User: What surface does this nanobody cover on its target, the Halobacterial output domain-containing protein from Halobacteriales?

Target: MDDQWPDEGEPDDELPGETGSVEELLRSGDVLELEPDGTDLRLTERFEQAWHERIEQMRGGDRATRWLAASRGIDPDEMTVSDDEAFVLTHDGEQIGRWHSRAAFLATLVAEPVLNEWLSMDRLAELPDRQRSELPARLSMFLERCPICDTALTFTEDIAEDGTLSVSLDCHDCGATVASGFVEES

Starting nanobody: QVQLVESGGGLVQAGGSLRLSCAASGFKFETGTFHWYRQAPGKEREWVAAIIGSSGSTHYADSVKGRFTISRDNAKNTVYLQMNSLKPEDTAVYYCNVEIITGLRAGYDYWGQGTQVTVSS

This is the structural model for those sequences.
């Protein structure tokens, strides 16, 4: 941050991350809705189904990795896939992407085109670039079914040895972590 | 407005006990993950204990395991730190912290003002 006390006048009513405007977009756009108890959000049934159908179309074989390669102008036959501790794509010895699992890869890869079709491009363009680029991963925390095996997902909270709270969305059937993050916004 | 107010600090002899309280308001208490931290003069803030909102499971730093117990009372919206077998090295300002996951699975954390614990030898 090179100079940053020029923002001493920043309004205290600016909330971190401006997630309120993203949340409004997603709720008015029929992507998220309040749960019946009114305290949490969930995917609307229609959006969840659309996202899941696209995941199903993409999860066979190496279809999703080849689609990503093409979108980046990479020969898919020159890519290396590692699915050990994490799902990692490499080209010419350089890591081009890393995800918690193949399930996480599928969900995040598919989310952007589904959102583009579901919401108008003009509405998505209203979001700051960072919020827009992070949206697939944030929405993946709301998935109800595993992208690989369709098993219901479990939300888990745990504390690391240093006290850091970690949250994850996991499939108990295949063991994949579909989404994960530490809680950091304040 | 989320607010955390600590109390129960004071002066105690080595080997003694204290119970700290953290009264919380401004959010759905049961959903918060609460921590205690402490900071001795000239040292970095140190994590002490946590109780996870969703599961109620408790976690402790190695330096306090077996001596400190974190707990909560949902009816009173209060988290406690029972500190037993206190040592002079436990002397610090103790802070309550809560992490709340809301909205787009975004986490927010809030801090209390702290309460002084002094353990005399």
């Amino acid at each position: 941050m090179d100079d940053q006390w020029p923002d001493e006048g920043e309004p205290d009513d600016e909330l971190p991350g401006e997630t309120g405007s993203v949340e409004e977009l997603l709720r008015s756009g029929d992507v998220l809705e309040l749960e019946p108890d009114g305290t949490d959000l969930r995917l609307t049934e229609r959006f969840e189904q659309a996202w899941h159908e696209r995941i199903e179309q993409m999860r066979g074989g190496d279809r999703a990795t080849r689609w990503l390669a093409a979108s980046r102008g990479i020969d898919p036959d020159e890519m290396t896939v590692s699915d050990d501790e994490a799902f990692v794509l490499t080209h010419d010895g350089e890591q081009i992407g890393r995800w918690h699992s193949r399930a996480a890869f599928l969900a995040t890869l598919v989310a952007e085109p589904v959102l583009n079709e579901w919401l108008s491009m003009d509405r998505l363009a209203e979001l700051p670039d960072r919020q827009r680029s992070e949206l697939p991963a944030r929405l993946s925390m709301f998935l109800e079914r595993c992208p690989i095996c369709d098993t219901a997902l479990t939300f888990t909270e745990d504390i690391a040895e240093d006290g850091t709270l970690s949250v994850s969305l996991d499939c108990h059937d295949c063991g994949a972590t579909v989404a994960s993050g530490f809680v950091e916004e304040s | 407005q989320v607010q955390l107010v600590e109390s129960g600090g004071g002066l105690v002899q080595a080997g003694g006990s204290l119970r700290l309280s953290c009264a919380a308001s401004g959010f759905k208490f049961e959903t918060g993950t609460f921590h205690w931290y402490r900071q001795a003069p000239g040292k970095e803030r140190e994590w002490v204990a946590a109780i996870i909102g969703s599961s109620g499971s408790t976690h402790y730093a190695d330096s306090v395991k077996g001596r400190f117990t974190i707990s909560r009372d949902n009816a009173k919206n209060t988290v406690y730190l029972q500190m037993n077998s206190l040592k002079p090295e436990d002397t610090a300002v103790y802070y309550c912290n809560v992490e709340i996951i809301t909205g787009l699975r975004a986490g927010y954390d809030y801090w209390g003002q702290g309460t002084q614990v002094t353990v005399s030898s």

Model: It covers target strands around I159 and L165 and a helical patch including L26, M141 and F142, hydrophobic surfaces with many acidic neighbors. The binder's CDR2 loop and framework W47 gather around target I159, while CDR3 reaches the helices. All structures and outcomes here are computed predictions, with no binding measurements behind them.

User: With the start as the reference, what does T33S/G103A/Y108D do to the binder?

Model: T33 rests on target L165 and Y108 on target P16, while G103 grazes target E23, L41 and F142. The mutant is a large predicted loss. No reliable arrangement of the complex emerges, and the three swaps cannot be judged separately.

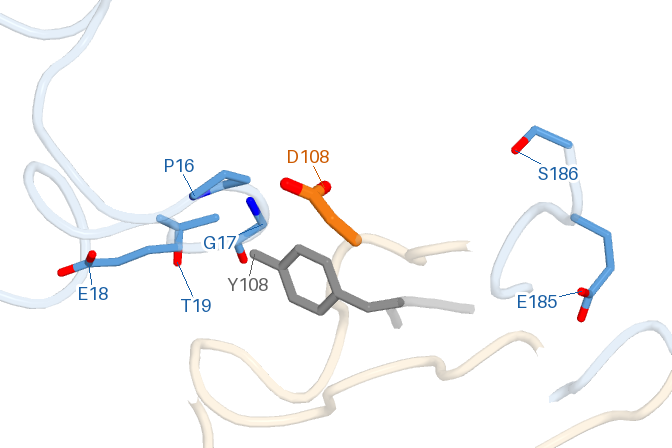
Y108D near target P16, T19 and S186, with the old side chain gray, the new one orange and target residues blue. Each close-up shows one of several predicted models, with close polar atoms joined by dashes; only those that persist from model to model count as bonds in the text.

User: What about A106T?

Model: A106 only brushes target R138. The swap is predicted to stabilize the complex, and this mutant becomes the reference. Threonine touches R138 just as lightly, so the contacts leave the gain unexplained.

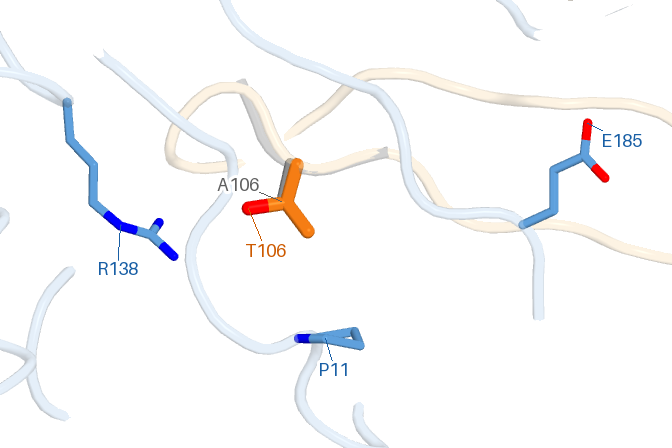
A106T beside target P11, R138 and E185.

User: And G103L?

Model: G103 skims target E23, L41 and F142. The mutant is predicted to bind more weakly. Leucine presses against target D40 and L41, but binder L104 loses target L26, suggesting that bulk here unseats its neighbor.

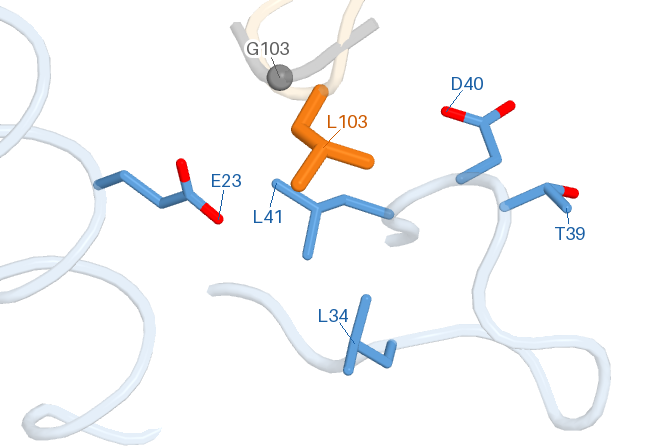
G103L with target E23, D40 and L41.

User: How does I101L fare?

Model: In the reference, I101 lightly touches target E157, L165 and V167. Predicted binding is essentially unchanged, so isoleucine stays. Leucine meets target V183, probably an even trade between similar hydrophobic side chains.

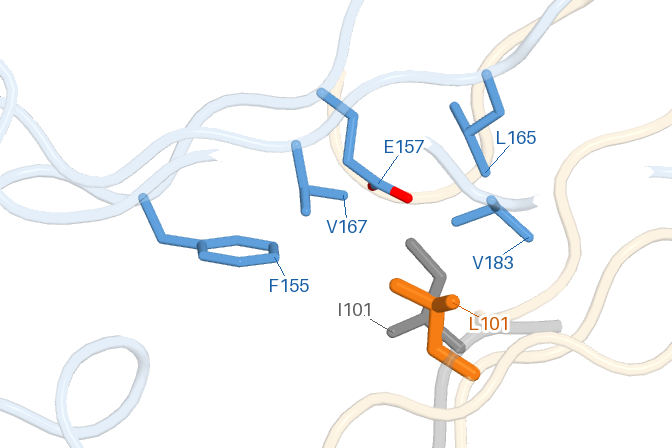
I101L among target E157, L165, V167 and V183.

User: What happens with E99L/D109S?

Model: E99 lies against target L165, and both binder acids sit near the similarly charged target E185. The predicted effect is neutral, and the reference stands. Both new residues contact E185 and L99 keeps L165, but the binder shifts and its R105 loses target D40 and F142. Those losses may offset the reduced repulsion.

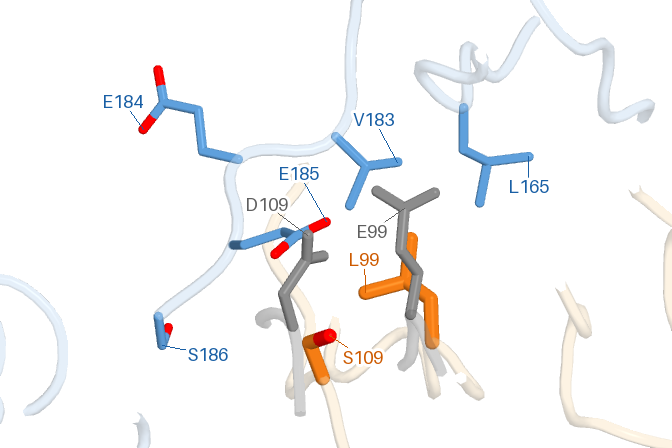
E99L/D109S near target L165 and E185.

User: And S54R/G103Y?

Model: S54 hydrogen-bonds to target E157, and G103 grazes target E23, L41 and F142. The pair is predicted to destabilize the complex. The binder moves, R54 forming a salt bridge with target D40 and Y103 leaning on target E23, D40 and L41. Crowding at 103 would fit G103L, though either swap could be responsible.

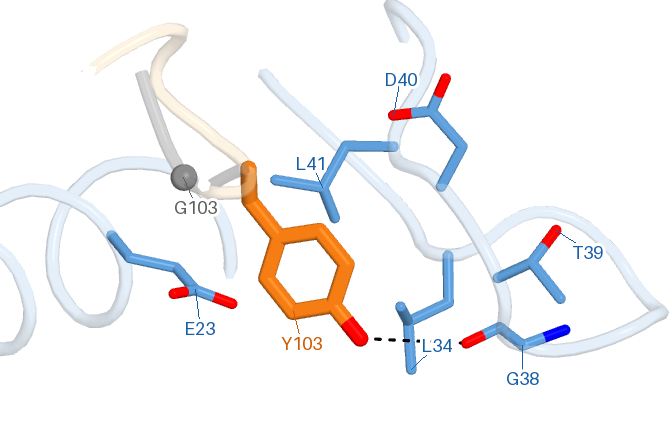
G103Y beside target E23, D40 and L41.

User: What does T33K do?

Model: T33 sits against target L165. The mutant is predicted to bind much more weakly, and has no dependable docking position. A long, charged lysine probably suits this hydrophobic contact poorly, despite the acids nearby.

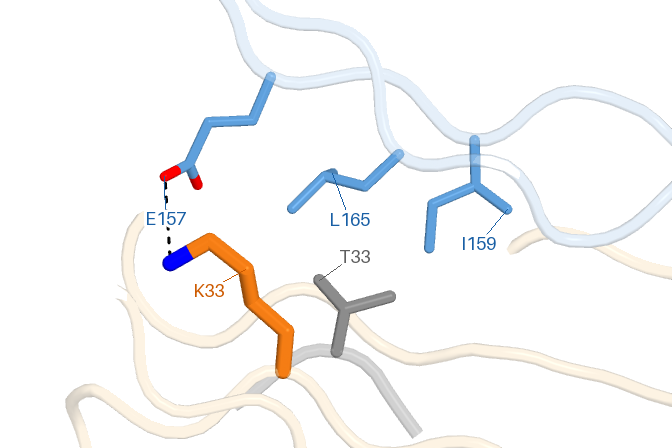
T33K with target E157, I159 and L165.

User: How about H35N/R105V/D109N?

Model: H35 brushes target I159 and G163, R105 forms a salt bridge with target D40 and lies along target M141 and F142, and D109 is near target E185. The result is a large predicted loss. V105 keeps only M141, the asparagines make marginal contact, and binder W47 loses target I159. Losing arginine's reach is a plausible cause, though not isolated here.

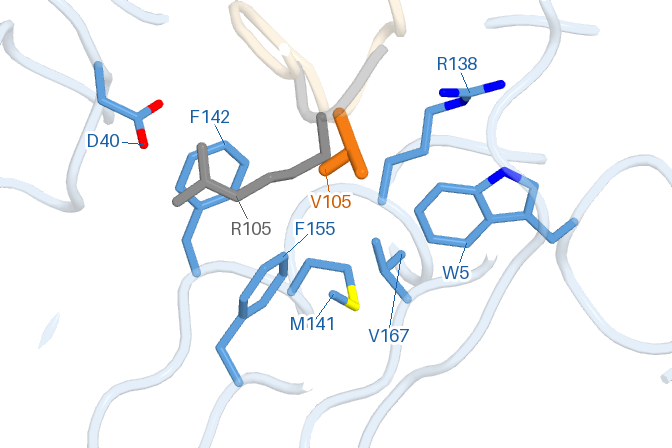
R105V among target D40, M141 and F142.

User: And Y110F?

Model: Y110 rests on target P16. Predicted stability stays about level, and the swap is not kept. Phenylalanine has no lasting target contact, while binder E99 picks up target V183, so the hydroxyl seems dispensable.

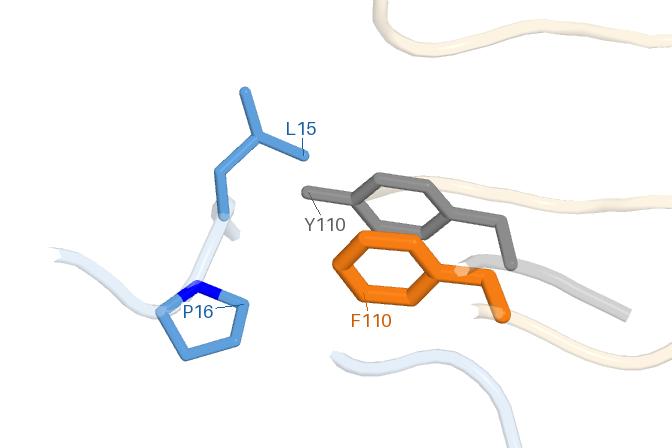
Y110F near target L15 and P16.

User: What comes of E99P/L104A?

Model: E99 contacts target L165 near E185, and L104 nestles among target V22, E23, L26 and F142. The swaps are predicted to destabilize the complex greatly, leaving no trustworthy binding geometry. Alanine may underfill the hydrophobic patch, proline may distort CDR3, or both.

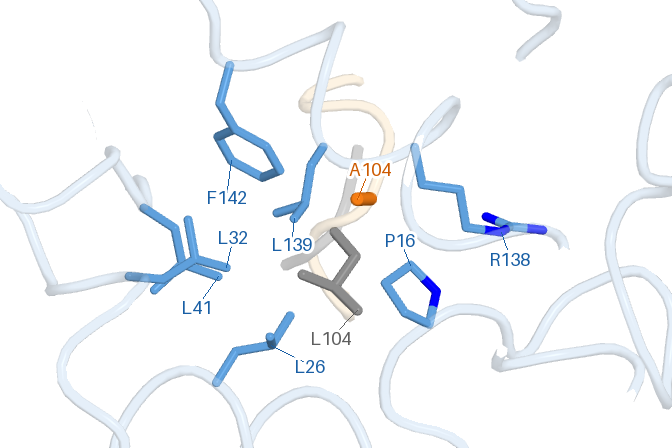
L104A amid target L26, L139 and F142.

User: What about R105S alone?

Model: R105 pairs with target D40 and lies across target M141 and F142. The predicted loss is large. Serine merely grazes target T19 and R138, and the binder repositions, its T33 gaining a hydrogen bond to target E157. Serine probably lacks the length to cover the hydrophobic surface that arginine spans.

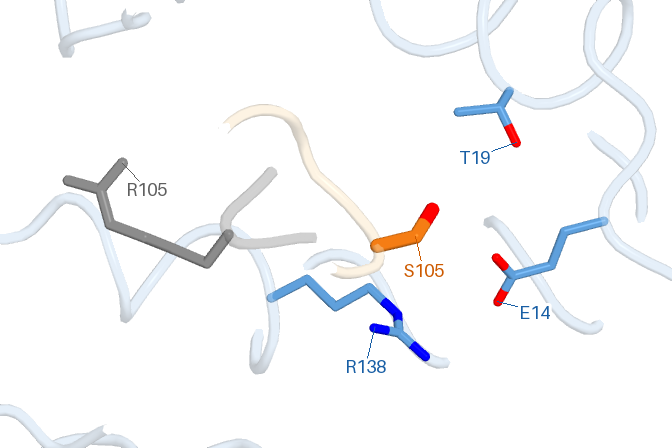
R105S near target E14, T19 and R138, with the earlier binder superimposed on the mutant.

User: And T33V/G107A?

Model: T33 contacts target L165, while G107 skims target V183 and E184. The mutant is predicted to bind more tightly and becomes the reference. V33 keeps L165, A107 makes a backbone-to-backbone hydrogen bond with target F182, and binder I101 gains target V167. Valine may suit the nonpolar contact and alanine may steady the loop, but their contributions are not separated.

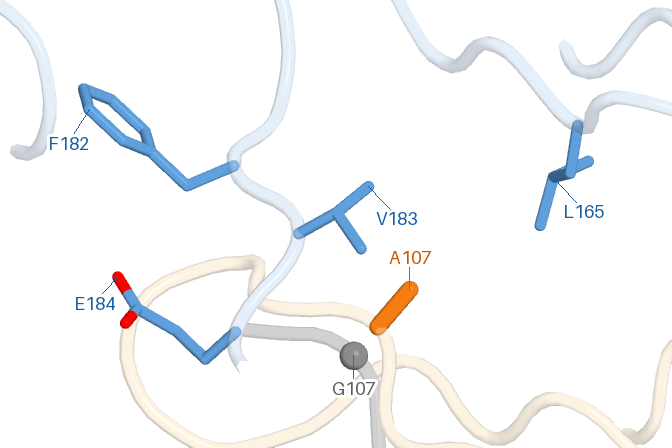
G107A beside target F182, V183 and E184.

User: How does E99Q/T102R/Y108D fare?

Model: E99 rests on target L165, T102 has no consistent partner, and Y108 brushes target E14, T19 and E184. This is a predicted gain, and all three swaps enter the reference. Q99 keeps L165, R102 forms a salt bridge with target E23, and D108 hydrogen-bonds to target S186. The binder shifts, bringing its I101 onto target F155, E157 and L165, while its R105 gives up target D40 and its L104 leaves target V22. Better charge matching may contribute, though no single swap can be credited.

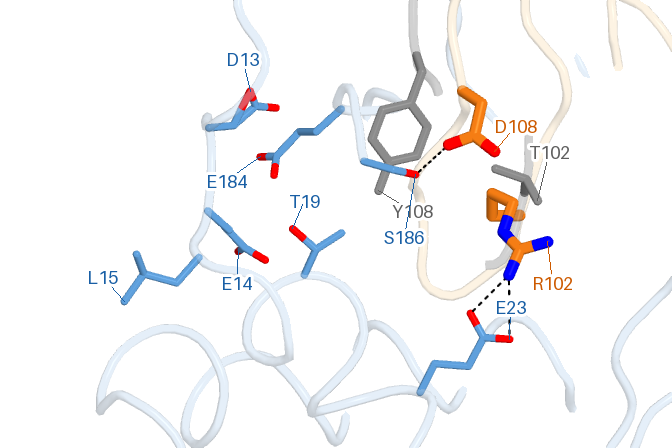
T102R/Y108D with target E23, E184 and S186.

User: What does H59N/A107G do?

Model: H59 lies on target I159, and the A107 backbone now hydrogen-bonds to target E184 and S186. The mutant is predicted to bind far more weakly. N59 retains I159 and bonds to its backbone, but G107 only grazes target V183, and the shifted binder loses its salt bridge to target E23. Glycine may loosen the loop, although H59N could also matter.

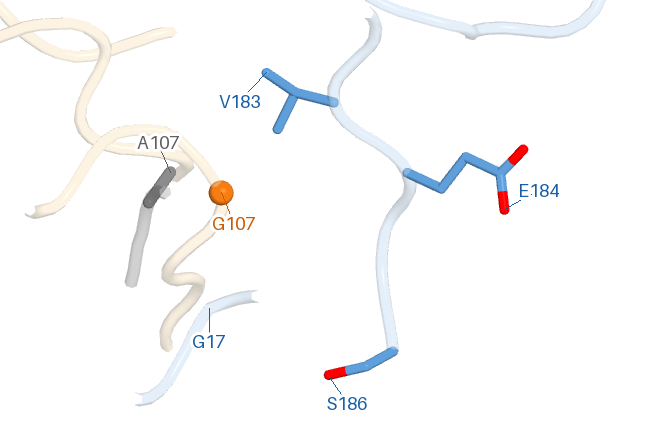
A107G near target V183, E184 and S186.

User: And K28L/Q99W/R105D?

Model: K28 forms a salt bridge with target D37, and Q99 touches target L165. R105 now lies against target R138, M141, V167 and G181, with hydrogen bonds to the backbone of target F182 and E184. The predicted loss is large, with no reliable placement of the binder. A lost salt bridge, a bulky tryptophan or a short acid replacing arginine could each contribute.

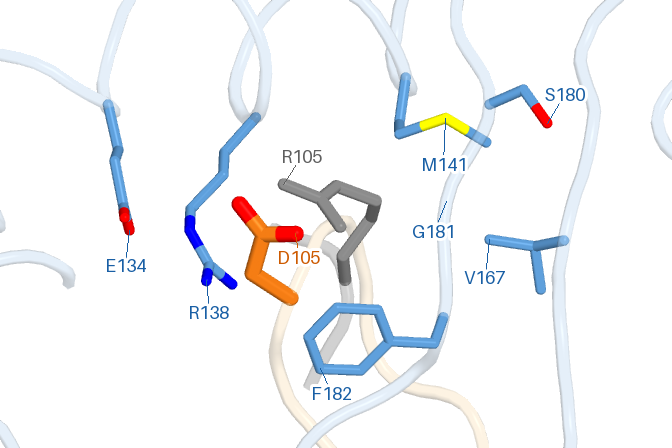
R105D superimposed on the reference complex, near target R138, M141, V167 and F182.

User: How about V33Y?

Model: V33 sits on target L165. The swap is predicted to destabilize the complex strongly. Tyrosine keeps L165 and hydrogen-bonds to target E157, but binder S54 loses its own bond there, and binder I52 and I101 lose target D158 and F155, respectively. The ring seems to make room at its neighbors' expense.

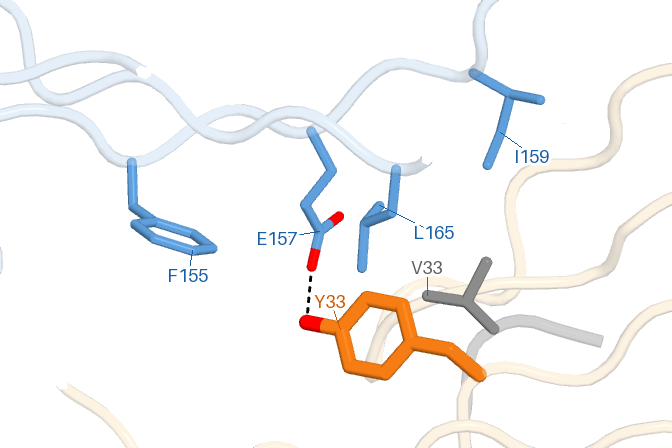
V33Y among target F155, E157, I159 and L165.

User: What about D109N by itself?

Model: D109 sits near another acid, target E185. Predicted binding hardly changes, so aspartate stays. Asparagine just brushes E185, suggesting that the repulsion costs little.

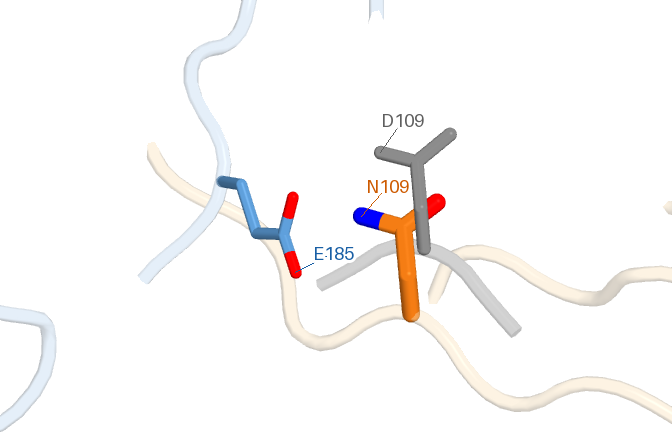
D109N beside target E185.

User: And I101L in this reference?

Model: I101 now contacts target F155, E157 and L165. The predicted effect is again neutral, and the swap is not kept. Leucine retains F155 and E157 and trades L165 for target V167 and V183, so either shape appears to fit.

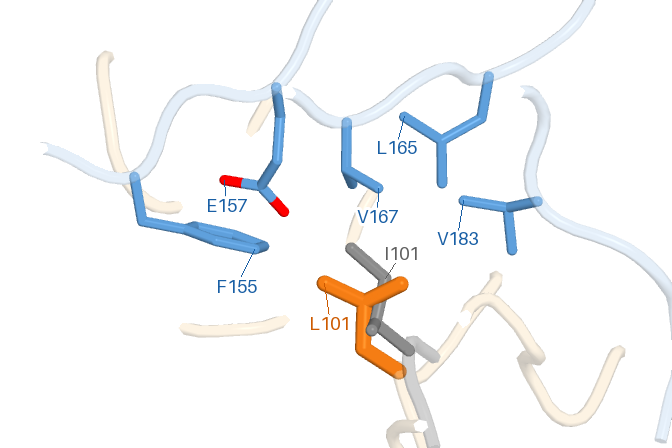
I101L with target F155, E157, L165, V167 and V183.

User: Which design is best overall?

Model: The one carrying T33V/E99Q/T102R/A106T/G107A/Y108D. It is predicted to bind much more tightly than the start, with a confidently modelled interface.

Final nanobody: QVQLVESGGGLVQAGGSLRLSCAASGFKFETGVFHWYRQAPGKEREWVAAIIGSSGSTHYADSVKGRFTISRDNAKNTVYLQMNSLKPEDTAVYYCNVQIIRGLRTADDYWGQGTQVTVSS

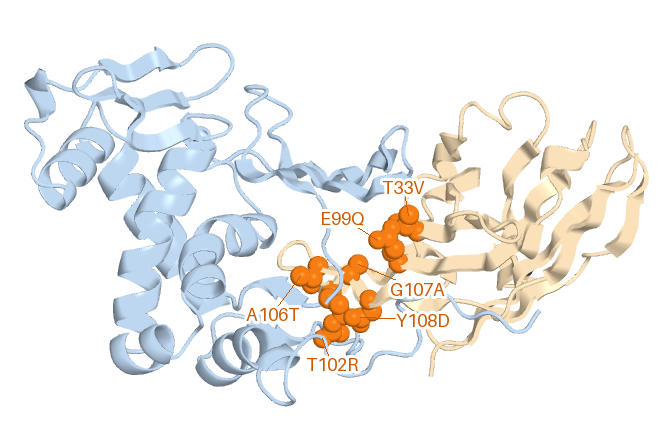
The whole final complex, with the target pale blue, the binder pale orange and side chains that differ from the start as orange spheres.

User: What does this target want from a binder?

Model: On the strands, the predictions favor a compact, uncharged residue such as valine at binder position 33 against target L165, with isoleucine or leucine at 101. Binder W47, A50, I52 and H59 surround target I159, and binder S54 bonds to target E157, though none of these is swapped alone.

On the helices, they favor glycine at binder 103, a hydrophobic leucine at 104 against target L26 and F142, and a long arginine at 105. That arginine's reach seems to matter more than its salt bridge to target D40, which the best design lacks.

Around the edges, the favored design pairs binder K28 and R102 with target D37 and E23, and binder T106, A107 and D108 hydrogen-bond to the target's C-terminal end, although most of that evidence comes from combined swaps.

The predictions argue against lysine or tyrosine at 33, bulk at 103 and short side chains at 105, and less certainly against shrinking 104 or restoring glycine at 107. They favor preserving these packed neighborhoods over adding a contact that displaces them.